# Substitutions in a nanobody directed at an Actinomycetota protein

The target is the putative Se/S carrier protein-like domain-containing protein from Actinomycetota.

Target sequence: MREPTVPYVVYGFGSTHDALVGERTLLEADVTTVTIPTPKGIGGLCGISLRVPWLEGADADVALLRAGCRWTARIEMLDF

Starting nanobody (VHH), numbered sequentially along the chain: EVQLVESGGGLVQAGGSLRLSCVASGITVEDSPLAWYRQPPGNERDWVATIVEDKTQYADSVKGRFTVSRDNAKNTLYLQMNSLEPEDTATYYCWDIRRRIWGQGTLVTVSS

This is the structural model for those sequences.
Amino acid sequence: MREPTVPYVVYGFGSTHDALVGERTLLEADVTTVTIPTPKGIGGLCGISLRVPWLEGADADVALLRAGCRWTARIEMLDF
Amino acid sequence: EVQLVESGGGLVQAGGSLRLSCVASGITVEDSPLAWYRQPPGNERDWVATIVEDKTQYADSVKGRFTVSRDNAKNTLYLQMNSLEPEDTATYYCWDIRRRIWGQGTLVTVSS
């Protein structure tokens, strides 16, 4: 099994409301979360996204899905 | 001790279908958050799908073609893959989210 080489996961949302609910959800679940401008080239998404360390991405998935907060984009990205 | 064992991979022509199985021991599939990932040859591992309780989410590249389901009597997670494309060629892994355990993987090769 290869080790992961992508350091972060970025969640994009269809609205600012969904992004803010997502942020609160992740913070309540003790998932490390950074709010960032939505990366360029992802059309149709709101202007903010949530960045989570790759190792916490699965915990973030669980927390968001349990809360009914569905992302519209999920991208594994190299660290900046 | 938790184990996940994937099976059902193989060679299939483009447009075909396969169903992958992930048989679990040491956990109850019904109660466990689980995911499918895949690793194309020579490439990074990609997220495919997540299932938590009755809720599922799919990567855009597989939406409408792939379906995750459970068989609680067999303690097994399934990935039904339809309309397969050569780009779906990869080793497929199931992943126990809570325990961060991978299975050994099962190779799917899609030929044109």
């Amino acid at each position: 099994m290869r080790e992961p080489t992508v350091p972060y996961v970025v969640y994009g949302f269809g609205s600012t409301h969904d992004a803010l609910v997502g942020e609160r959800t992740l913070l309540e679940a003790d998932v490390t979360t950074v709010t960032i401008p939505t990366p360029k080239g992802i059309g149709g998404l709101c202007g903010i996204s949530l960045r989570v360390p790759w190792l916490e991405g699965a915990d973030a998935d669980v927390a968001l899905l349990r809360a009914g907060c569905r992302w519209t984009a999920r991208i594994e990205m190299l660290d900046f | 001790e938790v184990q996940l064992v994937e099976s059902g991979g193989g060679l299939v022509q483009a447009g075909g279908s396969l169903r992958l199985s992930c048989v679990a021991s040491g956990i109850t599939v019904e109660d466990s958050p689980l995911a499918w990932y895949r690793q194309p040859p020579g490439n990074e591992r990609d997220w495919v799908a997540t299932i938590v309780e009755d809720k599922t989410q799919y990567a855009d590249s597989v939406k409408g073609r792939f379906t995750v389901s459970r068989d609680n009597a067999k303690n097994t997670l399934y990935l039904q893959m339809n309309s397969l494309e050569p780009e779906d060629t990869a080793t497929y892994y199931c992943w126990d989210i809570r325990r961060r355990i991978w299975g050994q993987g099962t190779l799917v090769t899609v030929s044109s």

All structures and effects on binding described here come from computation, and none has been measured experimentally.

## Mutant 1: p.Pro33Tyr + p.Gln57Lys

In the starting binder, Pro33 (CDR1) rests against target Val62, while Gln57 (CDR2) touches target Leu65 and Trp71 and hydrogen-bonds to Arg70 and the Trp71 backbone. Replacing both is predicted to diminish binding greatly. No reliable complex emerges. Tyrosine may be too bulky beside Val62, or lysine may be repelled by Arg70.

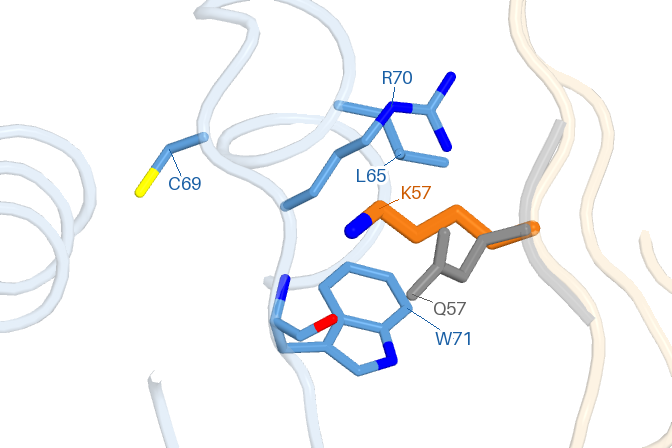
Substitution p.Gln57Lys overlaid on the parent pose, with the old side chain gray, the new one orange, and target Leu65, Cys69, Arg70 and Trp71 blue. In every panel, a dashed line is a polar contact in that particular model; the text counts only contacts that most of the models share.

## Mutant 2: p.Lys55Leu + p.Arg100Lys

Binder Lys55 (CDR2) lies against target Leu65, and binder Arg100 (CDR3) hydrogen-bonds to the backbone of target Leu55. The mutant underperforms the starting design in silico. Its placement on the target is uncertain, so contacts do not explain the loss.

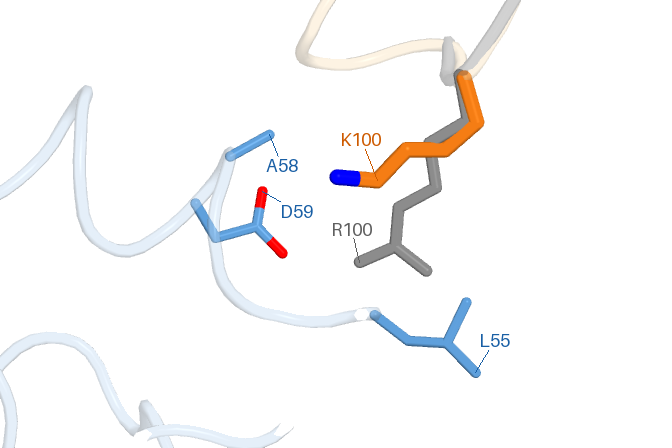
Substitution p.Arg100Lys overlaid on the parent pose, near target Leu55, Ala58 and Asp59.

## Mutant 3: p.Pro33Met + p.Arg98Gln

Binder Pro33 contacts target Val62, and binder Arg98 (CDR3) sits near the similarly charged target Arg66. In silico, this pair underperforms the starting design by a wide margin and yields no dependable pose. Any relief of repulsion may be outweighed by losing the compact, rigid proline.

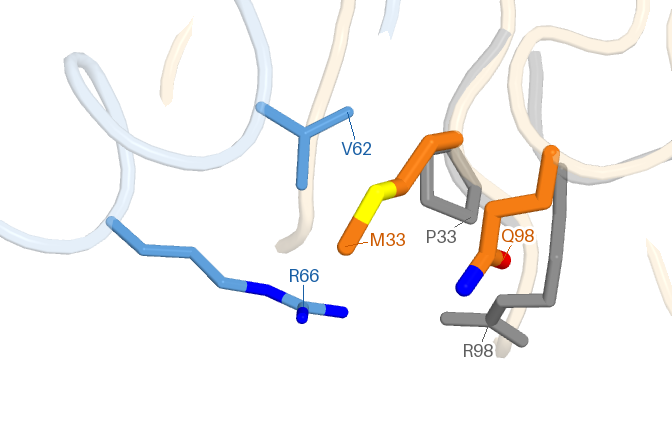
Substitutions p.Pro33Met + p.Arg98Gln overlaid on the parent pose, near target Val62 and Arg66.

## Mutant 4: p.Pro33Tyr + p.Val52Tyr + p.Gln57Leu + p.Arg100Lys

Binder Val52 (CDR2) sits against Val62, Leu65 and Arg66 on a target helix. It is replaced along with Pro33, Gln57 and Arg100, whose target partners include Val62, Trp71 and Leu55, respectively. The combination is predicted to diminish binding relative to the start. The binding mode is unresolved, although two tyrosines near Val62 could crowd the helix.

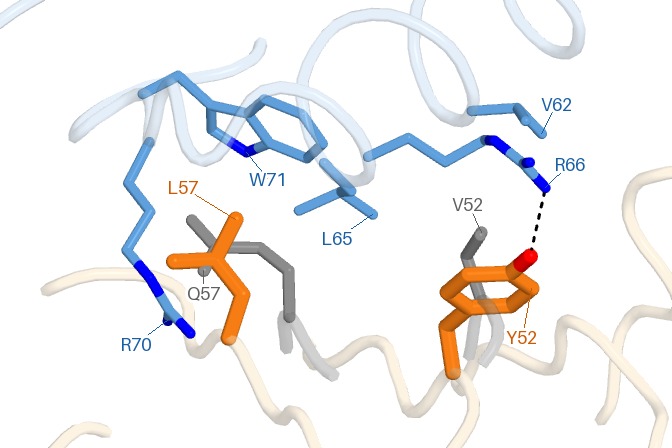
Substitutions p.Val52Tyr + p.Gln57Leu with target Val62, Leu65, Arg66, Arg70 and Trp71.

## Mutant 5: p.Val52Glu + p.Lys55Leu + p.Gln57Ala + p.Arg100Lys

Binder Val52, Lys55 and Gln57 all touch target Leu65, while Arg100 bonds to the backbone of target Leu55. This mutant outperforms the starting design in silico and becomes the best design so far.

Glu52 contacts target Val62 and forms a salt bridge with Arg66, which binder Glu53 gives up. Binder Leu55 and Ala57 lie against target Leu65, Ala57 also meets Trp71, and Lys100 pairs with target Asp59. In the framework, Tyr37 reaches target Trp54, and Trp47 trades its Trp71 contact for a backbone hydrogen bond to target Glu76, although binder Asp46 also nears that like charge. Since the substitutions at 55 and 100 are unfavorable in mutant 2, the gain probably depends on Glu52, Ala57 or both.

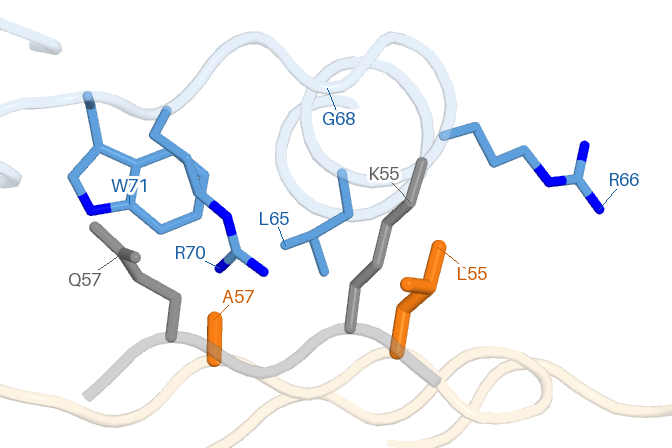
Substitutions p.Lys55Leu + p.Gln57Ala with target Leu65, Arg66, Arg70 and Trp71.

## Mutant 6: p.Glu52Val + p.Leu55Arg

Binder Glu52 pairs with target Arg66, and binder Leu55 covers target Leu65. Changing both is predicted to diminish binding relative to mutant 5. Val52 regains its original contacts and Glu53 resumes the salt bridge, while Arg55 hydrogen-bonds to the backbone of target Leu65 and Arg66. Binder Trp102 loses target Trp54. The new polar bonds apparently fail to repay what is given up.

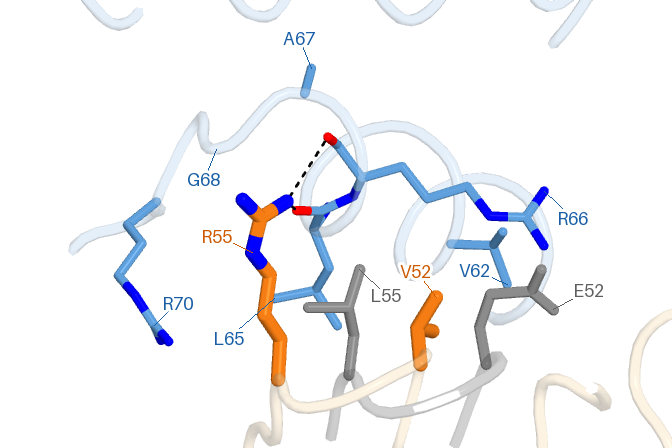
Substitutions p.Glu52Val + p.Leu55Arg with target Val62, Leu65 and Arg66.

## Mutant 7: p.Thr28Asp

Binder Thr28 (CDR1) makes no persistent contact with the target. Predicted binding is essentially unchanged, and mutant 5 is retained. Aspartate finds no partner either, which probably explains why the added charge matters little.

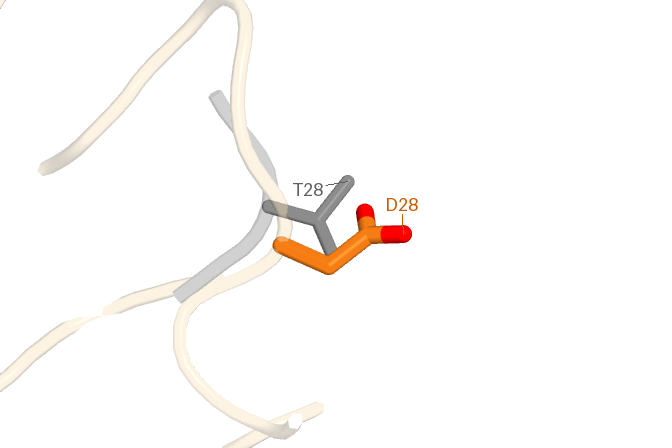
Substitution p.Thr28Asp, with no target residue close enough to draw.

## Mutant 8: p.Thr50Ile + p.Thr56Val + p.Ala57Arg + p.Lys100Gly

In CDR2, Thr50 hydrogen-bonds to target Asp61, Thr56 makes a backbone hydrogen bond to target Arg70, and Ala57 touches target Leu65 and Trp71. Binder Lys100 pairs with target Asp59. The mutant severely underperforms mutant 5 in silico and cannot be placed reliably. It removes the partners of both aspartates and puts a positive charge near Arg70, any of which could contribute.

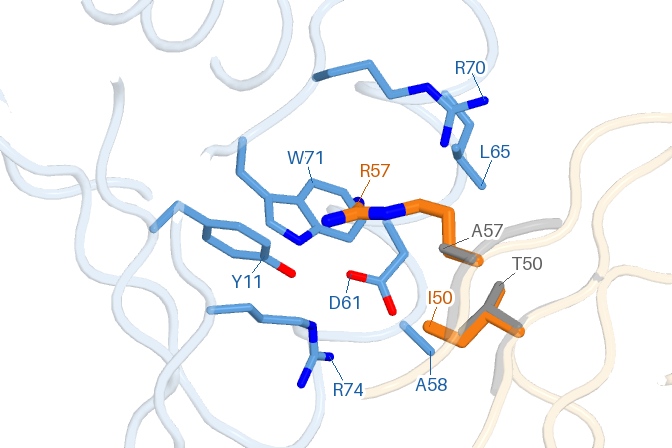
Substitutions p.Thr50Ile + p.Ala57Arg overlaid on the parent pose, near target Asp61, Leu65, Arg70 and Trp71.

## Mutant 9: p.Leu55Gln + p.Ile97Tyr

Binder Leu55 contacts target Leu65, and Ile97 (CDR3) lies over target Ala58 and Asp59. These substitutions are predicted to diminish binding sharply compared with mutant 5. No clear pose results. Tyrosine may not fit against the helix, and glutamine offers Leu65 less nonpolar surface.

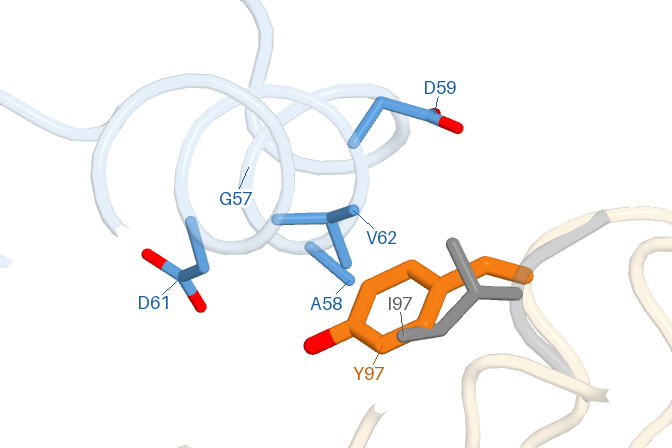
Substitution p.Ile97Tyr overlaid on the parent pose, near target Ala58, Asp59, Asp61 and Val62.

## Mutant 10: p.Leu55Arg + p.Lys100Arg

Arginine replaces binder Leu55, which touches target Leu65, and Lys100, the partner of target Asp59. In silico, the result greatly underperforms mutant 5, and its orientation is uncertain. Arg55 also features in mutant 6, suggesting that leucine suits this site better, but neither mutant isolates it.

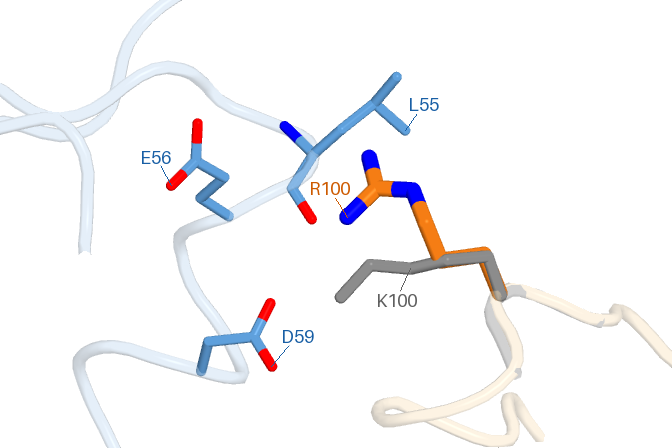
Substitution p.Lys100Arg overlaid on the parent pose, near target Leu55, Glu56 and Asp59.

## Mutant 11: p.Glu53Thr + p.Ile97Ala

Binder Glu53 (CDR2) now lacks a stable target partner, whereas Ile97 contacts target Ala58 and Asp59. The pair is predicted to diminish binding strongly relative to mutant 5, without a trustworthy model of the complex. Alanine may surrender packing while offering nothing polar in return, though an effect of Thr53 cannot be excluded.

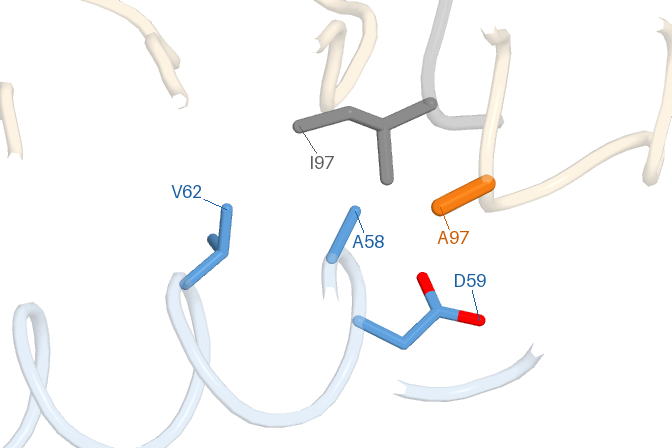
Substitution p.Ile97Ala with target Ala58, Asp59 and Val62.

## Mutant 12: p.Val29Ile + p.Ile97Ser

Binder Val29 (CDR1) has no lasting target contact, and Ile97 rests on target Ala58 and Asp59. Together the substitutions are predicted to boost binding over mutant 5, and both are carried forward.

Ser97 hydrogen-bonds to Asp59, while Ile29 stays out of contact. Binder Pro33 and Thr50 now reach Ala58 and binder Trp95 meets target Leu55, while Glu52 loses packing against target Arg66 but keeps the salt bridge. A small polar residue plausibly suits the aspartate and lets the helix settle closer, although Ile29 could contribute indirectly.

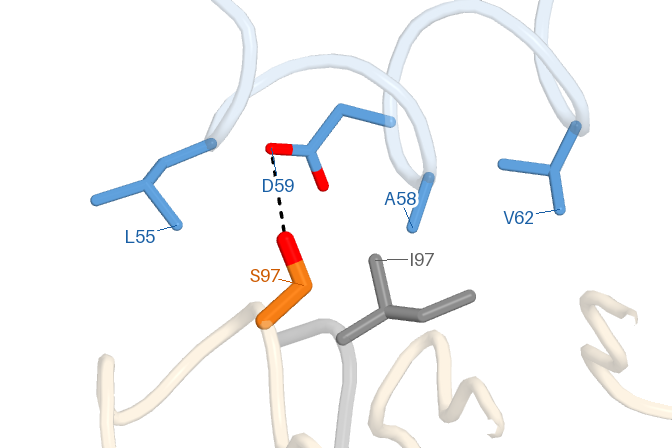
Substitution p.Ile97Ser with target Leu55, Ala58, Asp59 and Val62.

## Mutant 13: p.Thr28Asp

In mutant 12, binder Thr28 still has no regular target partner. With aspartate there, the design performs about equally in silico, and the substitution is not kept. Asp28 again appears to lie outside the interface.

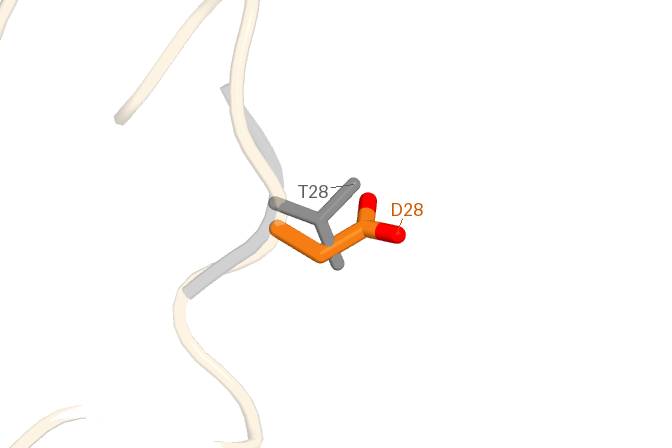
Substitution p.Thr28Asp, with no target residue within drawing range.

## Mutant 14: p.Thr50Ser

Binder Thr50 touches target Ala58 and Asp61 and hydrogen-bonds to the latter. This single substitution is predicted to diminish binding greatly relative to mutant 12, and no pose is well defined. Serine keeps the hydroxyl but lacks the methyl group, which may supply packing and orient the hydroxyl toward Asp61.

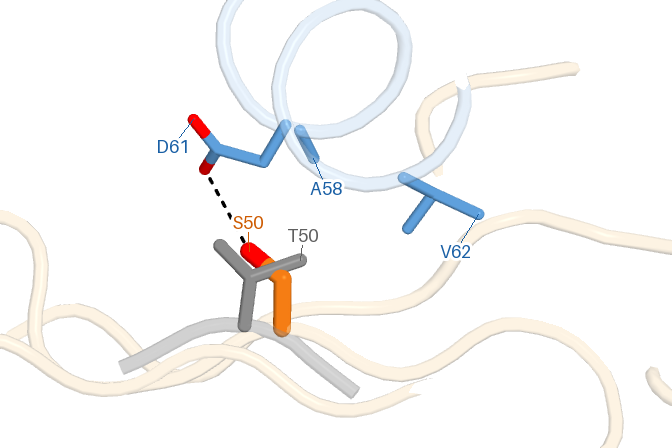
Substitution p.Thr50Ser with target Ala58, Asp61 and Val62.

## Mutant 15: p.Pro33Arg + p.Ala35Gln + p.Thr56Ile + p.Ser97Lys

Binder Pro33 contacts target Ala58 and Val62, and Ser97 bonds to target Asp59. Binder Ala35 (CDR1) and Thr56 only graze target Ala58 and Leu65, respectively. The mutant underperforms the best design so far by a large margin in silico. Its placement is unreliable, but three long polar side chains around Ala58 could hold the surfaces apart.

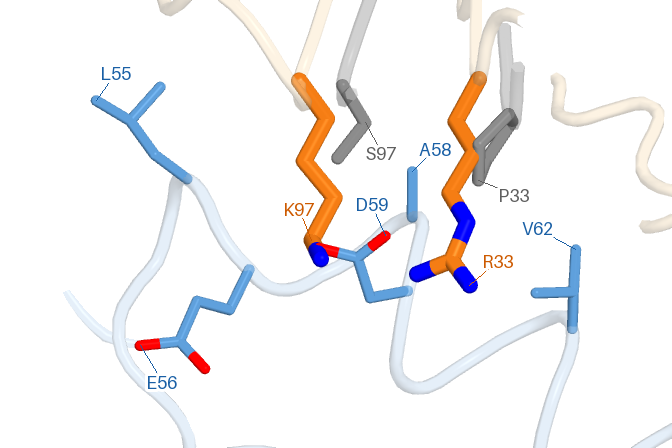
Substitutions p.Pro33Arg + p.Ser97Lys overlaid on the parent pose, near target Ala58, Asp59 and Val62.

## Mutant 16: p.Glu52Tyr + p.Ser97Val

Binder Glu52 touches target Val62 and pairs with Arg66, while Ser97 hydrogen-bonds to target Asp59. Replacing them is predicted to diminish binding steeply relative to mutant 12. No convincing complex forms in the model, perhaps because tyrosine cannot make the salt bridge and the valine side chain cannot make the hydrogen bond.

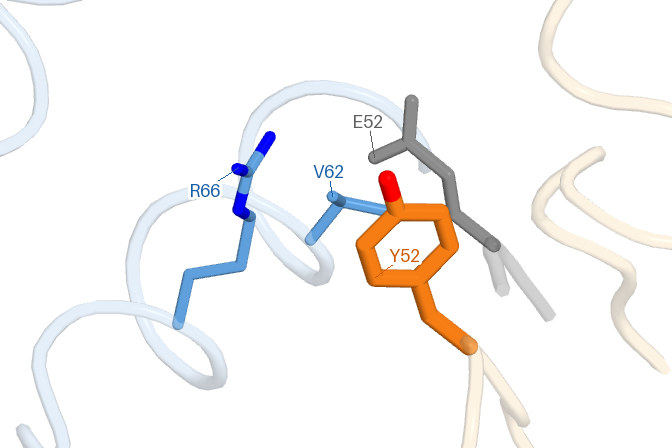
Substitution p.Glu52Tyr with target Val62 and Arg66.

## Mutant 17: p.Glu52Tyr + p.Leu55Lys + p.Ala57Phe + p.Ser97Val

The previous pair is joined by changes at binder Leu55, which contacts target Leu65 and Arg66, and Ala57, which abuts target Trp71. This mutant also heavily underperforms mutant 12 in silico and lacks a settled pose. The same polar partners are missing, and Lys55 and Phe57 apparently cannot compensate.

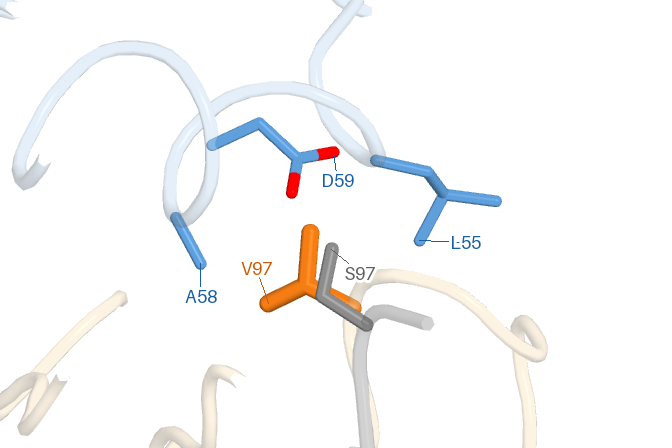
Substitution p.Ser97Val overlaid on the parent pose, near target Leu55, Ala58 and Asp59.

## Mutant 18: p.Pro33Val + p.Ala57Leu

Binder Pro33 lies against target Ala58 and Val62, and Ala57 against target Trp71. The two substitutions are predicted to diminish binding compared with mutant 12.

Val33 preserves the proline's contacts, and Leu57 extends to target Asp61 and Leu65. Binder Glu52 gains a backbone hydrogen bond to target Arg66, and binder Leu55 reaches Val62. However, binder Thr50 loses both its hydrogen bond and its packing with Asp61. The larger Leu57 may displace an interaction worth more than the added contacts.

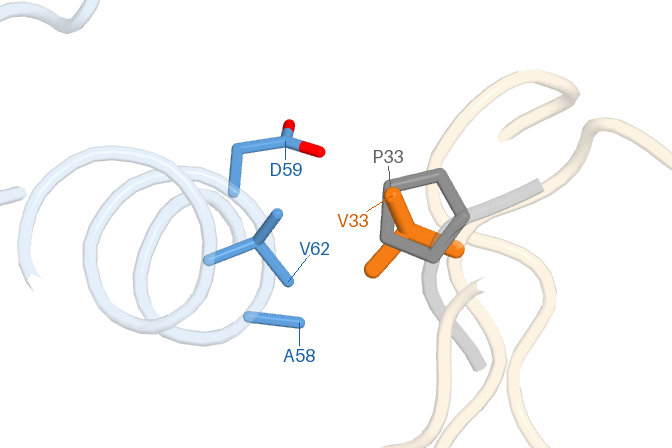
Substitution p.Pro33Val with target Ala58, Asp59 and Val62.

## Mutant 19: p.Ala35Leu

Binder Ala35 makes only marginal contact with target Ala58. With leucine in its place, the design outperforms mutant 12 in silico, and the substitution is kept.

Leu35 now sits against Ala58, which binder Thr50 no longer touches. Framework Tyr37 gains hydrogen bonds to target Trp54 and Glu76. Binder Trp47 loses its backbone bond to Glu76, but binder Asp46 is no longer close to that like charge. Leucine probably fills a gap over the small alanine, with the framework adjusting around it.

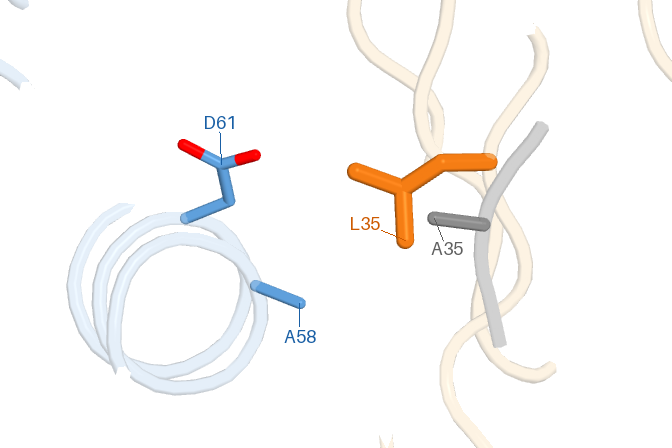
Substitution p.Ala35Leu with target Ala58 and Asp61.

## Final design and what the target favors

Mutant 19 is the best design overall and far outperforms the start in silico, although its modelled interface is only moderately confident. It carries p.Val29Ile + p.Ala35Leu + p.Val52Glu + p.Lys55Leu + p.Gln57Ala + p.Ile97Ser + p.Arg100Lys.

Final sequence: EVQLVESGGGLVQAGGSLRLSCVASGITIEDSPLLWYRQPPGNERDWVATIEEDLTAYADSVKGRFTVSRDNAKNTLYLQMNSLEPEDTATYYCWDSRRKIWGQGTLVTVSS

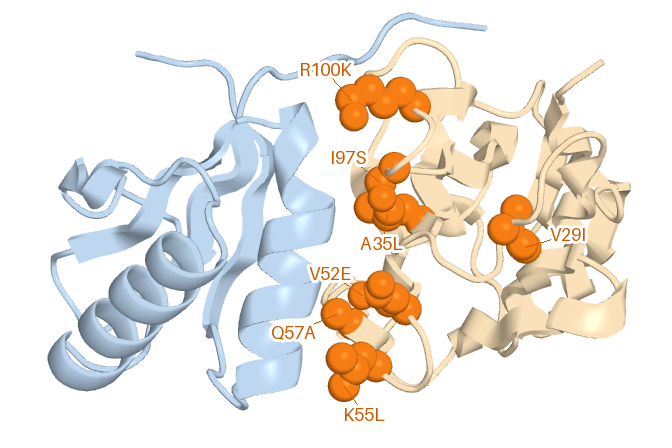
The final complex, with the target pale blue, the binder pale orange and side chains that differ from the start as orange spheres.

The predictions favor a close nonpolar fit along the target helix, with binder Leu35 on Ala58, Pro33 on Val62, binder Leu55 on Leu65, and a small Ala57 beside Leu65 and Trp71. They also favor polar partners for the helix's charges: threonine at 50 for Asp61 and glutamate at 52 for Arg66. Binder Ser97 and Lys100 each engage target Asp59 when introduced, although neither bond is evident in the final model, where Lys100 lies against target Leu55. Aromatic residues complete the interface, with binder Tyr37, Trp95 and Trp102 around target Trp54, and binder Trp47 on target Arg74.

Only the preferences for Leu35 and Thr50 rest on single substitutions, and the rest are inferred from combinations or modelled contacts. With that caveat, the predictions argue against replacing Pro33 or Thr50, introducing tyrosine at 52 or arginine at 55, enlarging Ala57, or placing tyrosine or lysine at 97.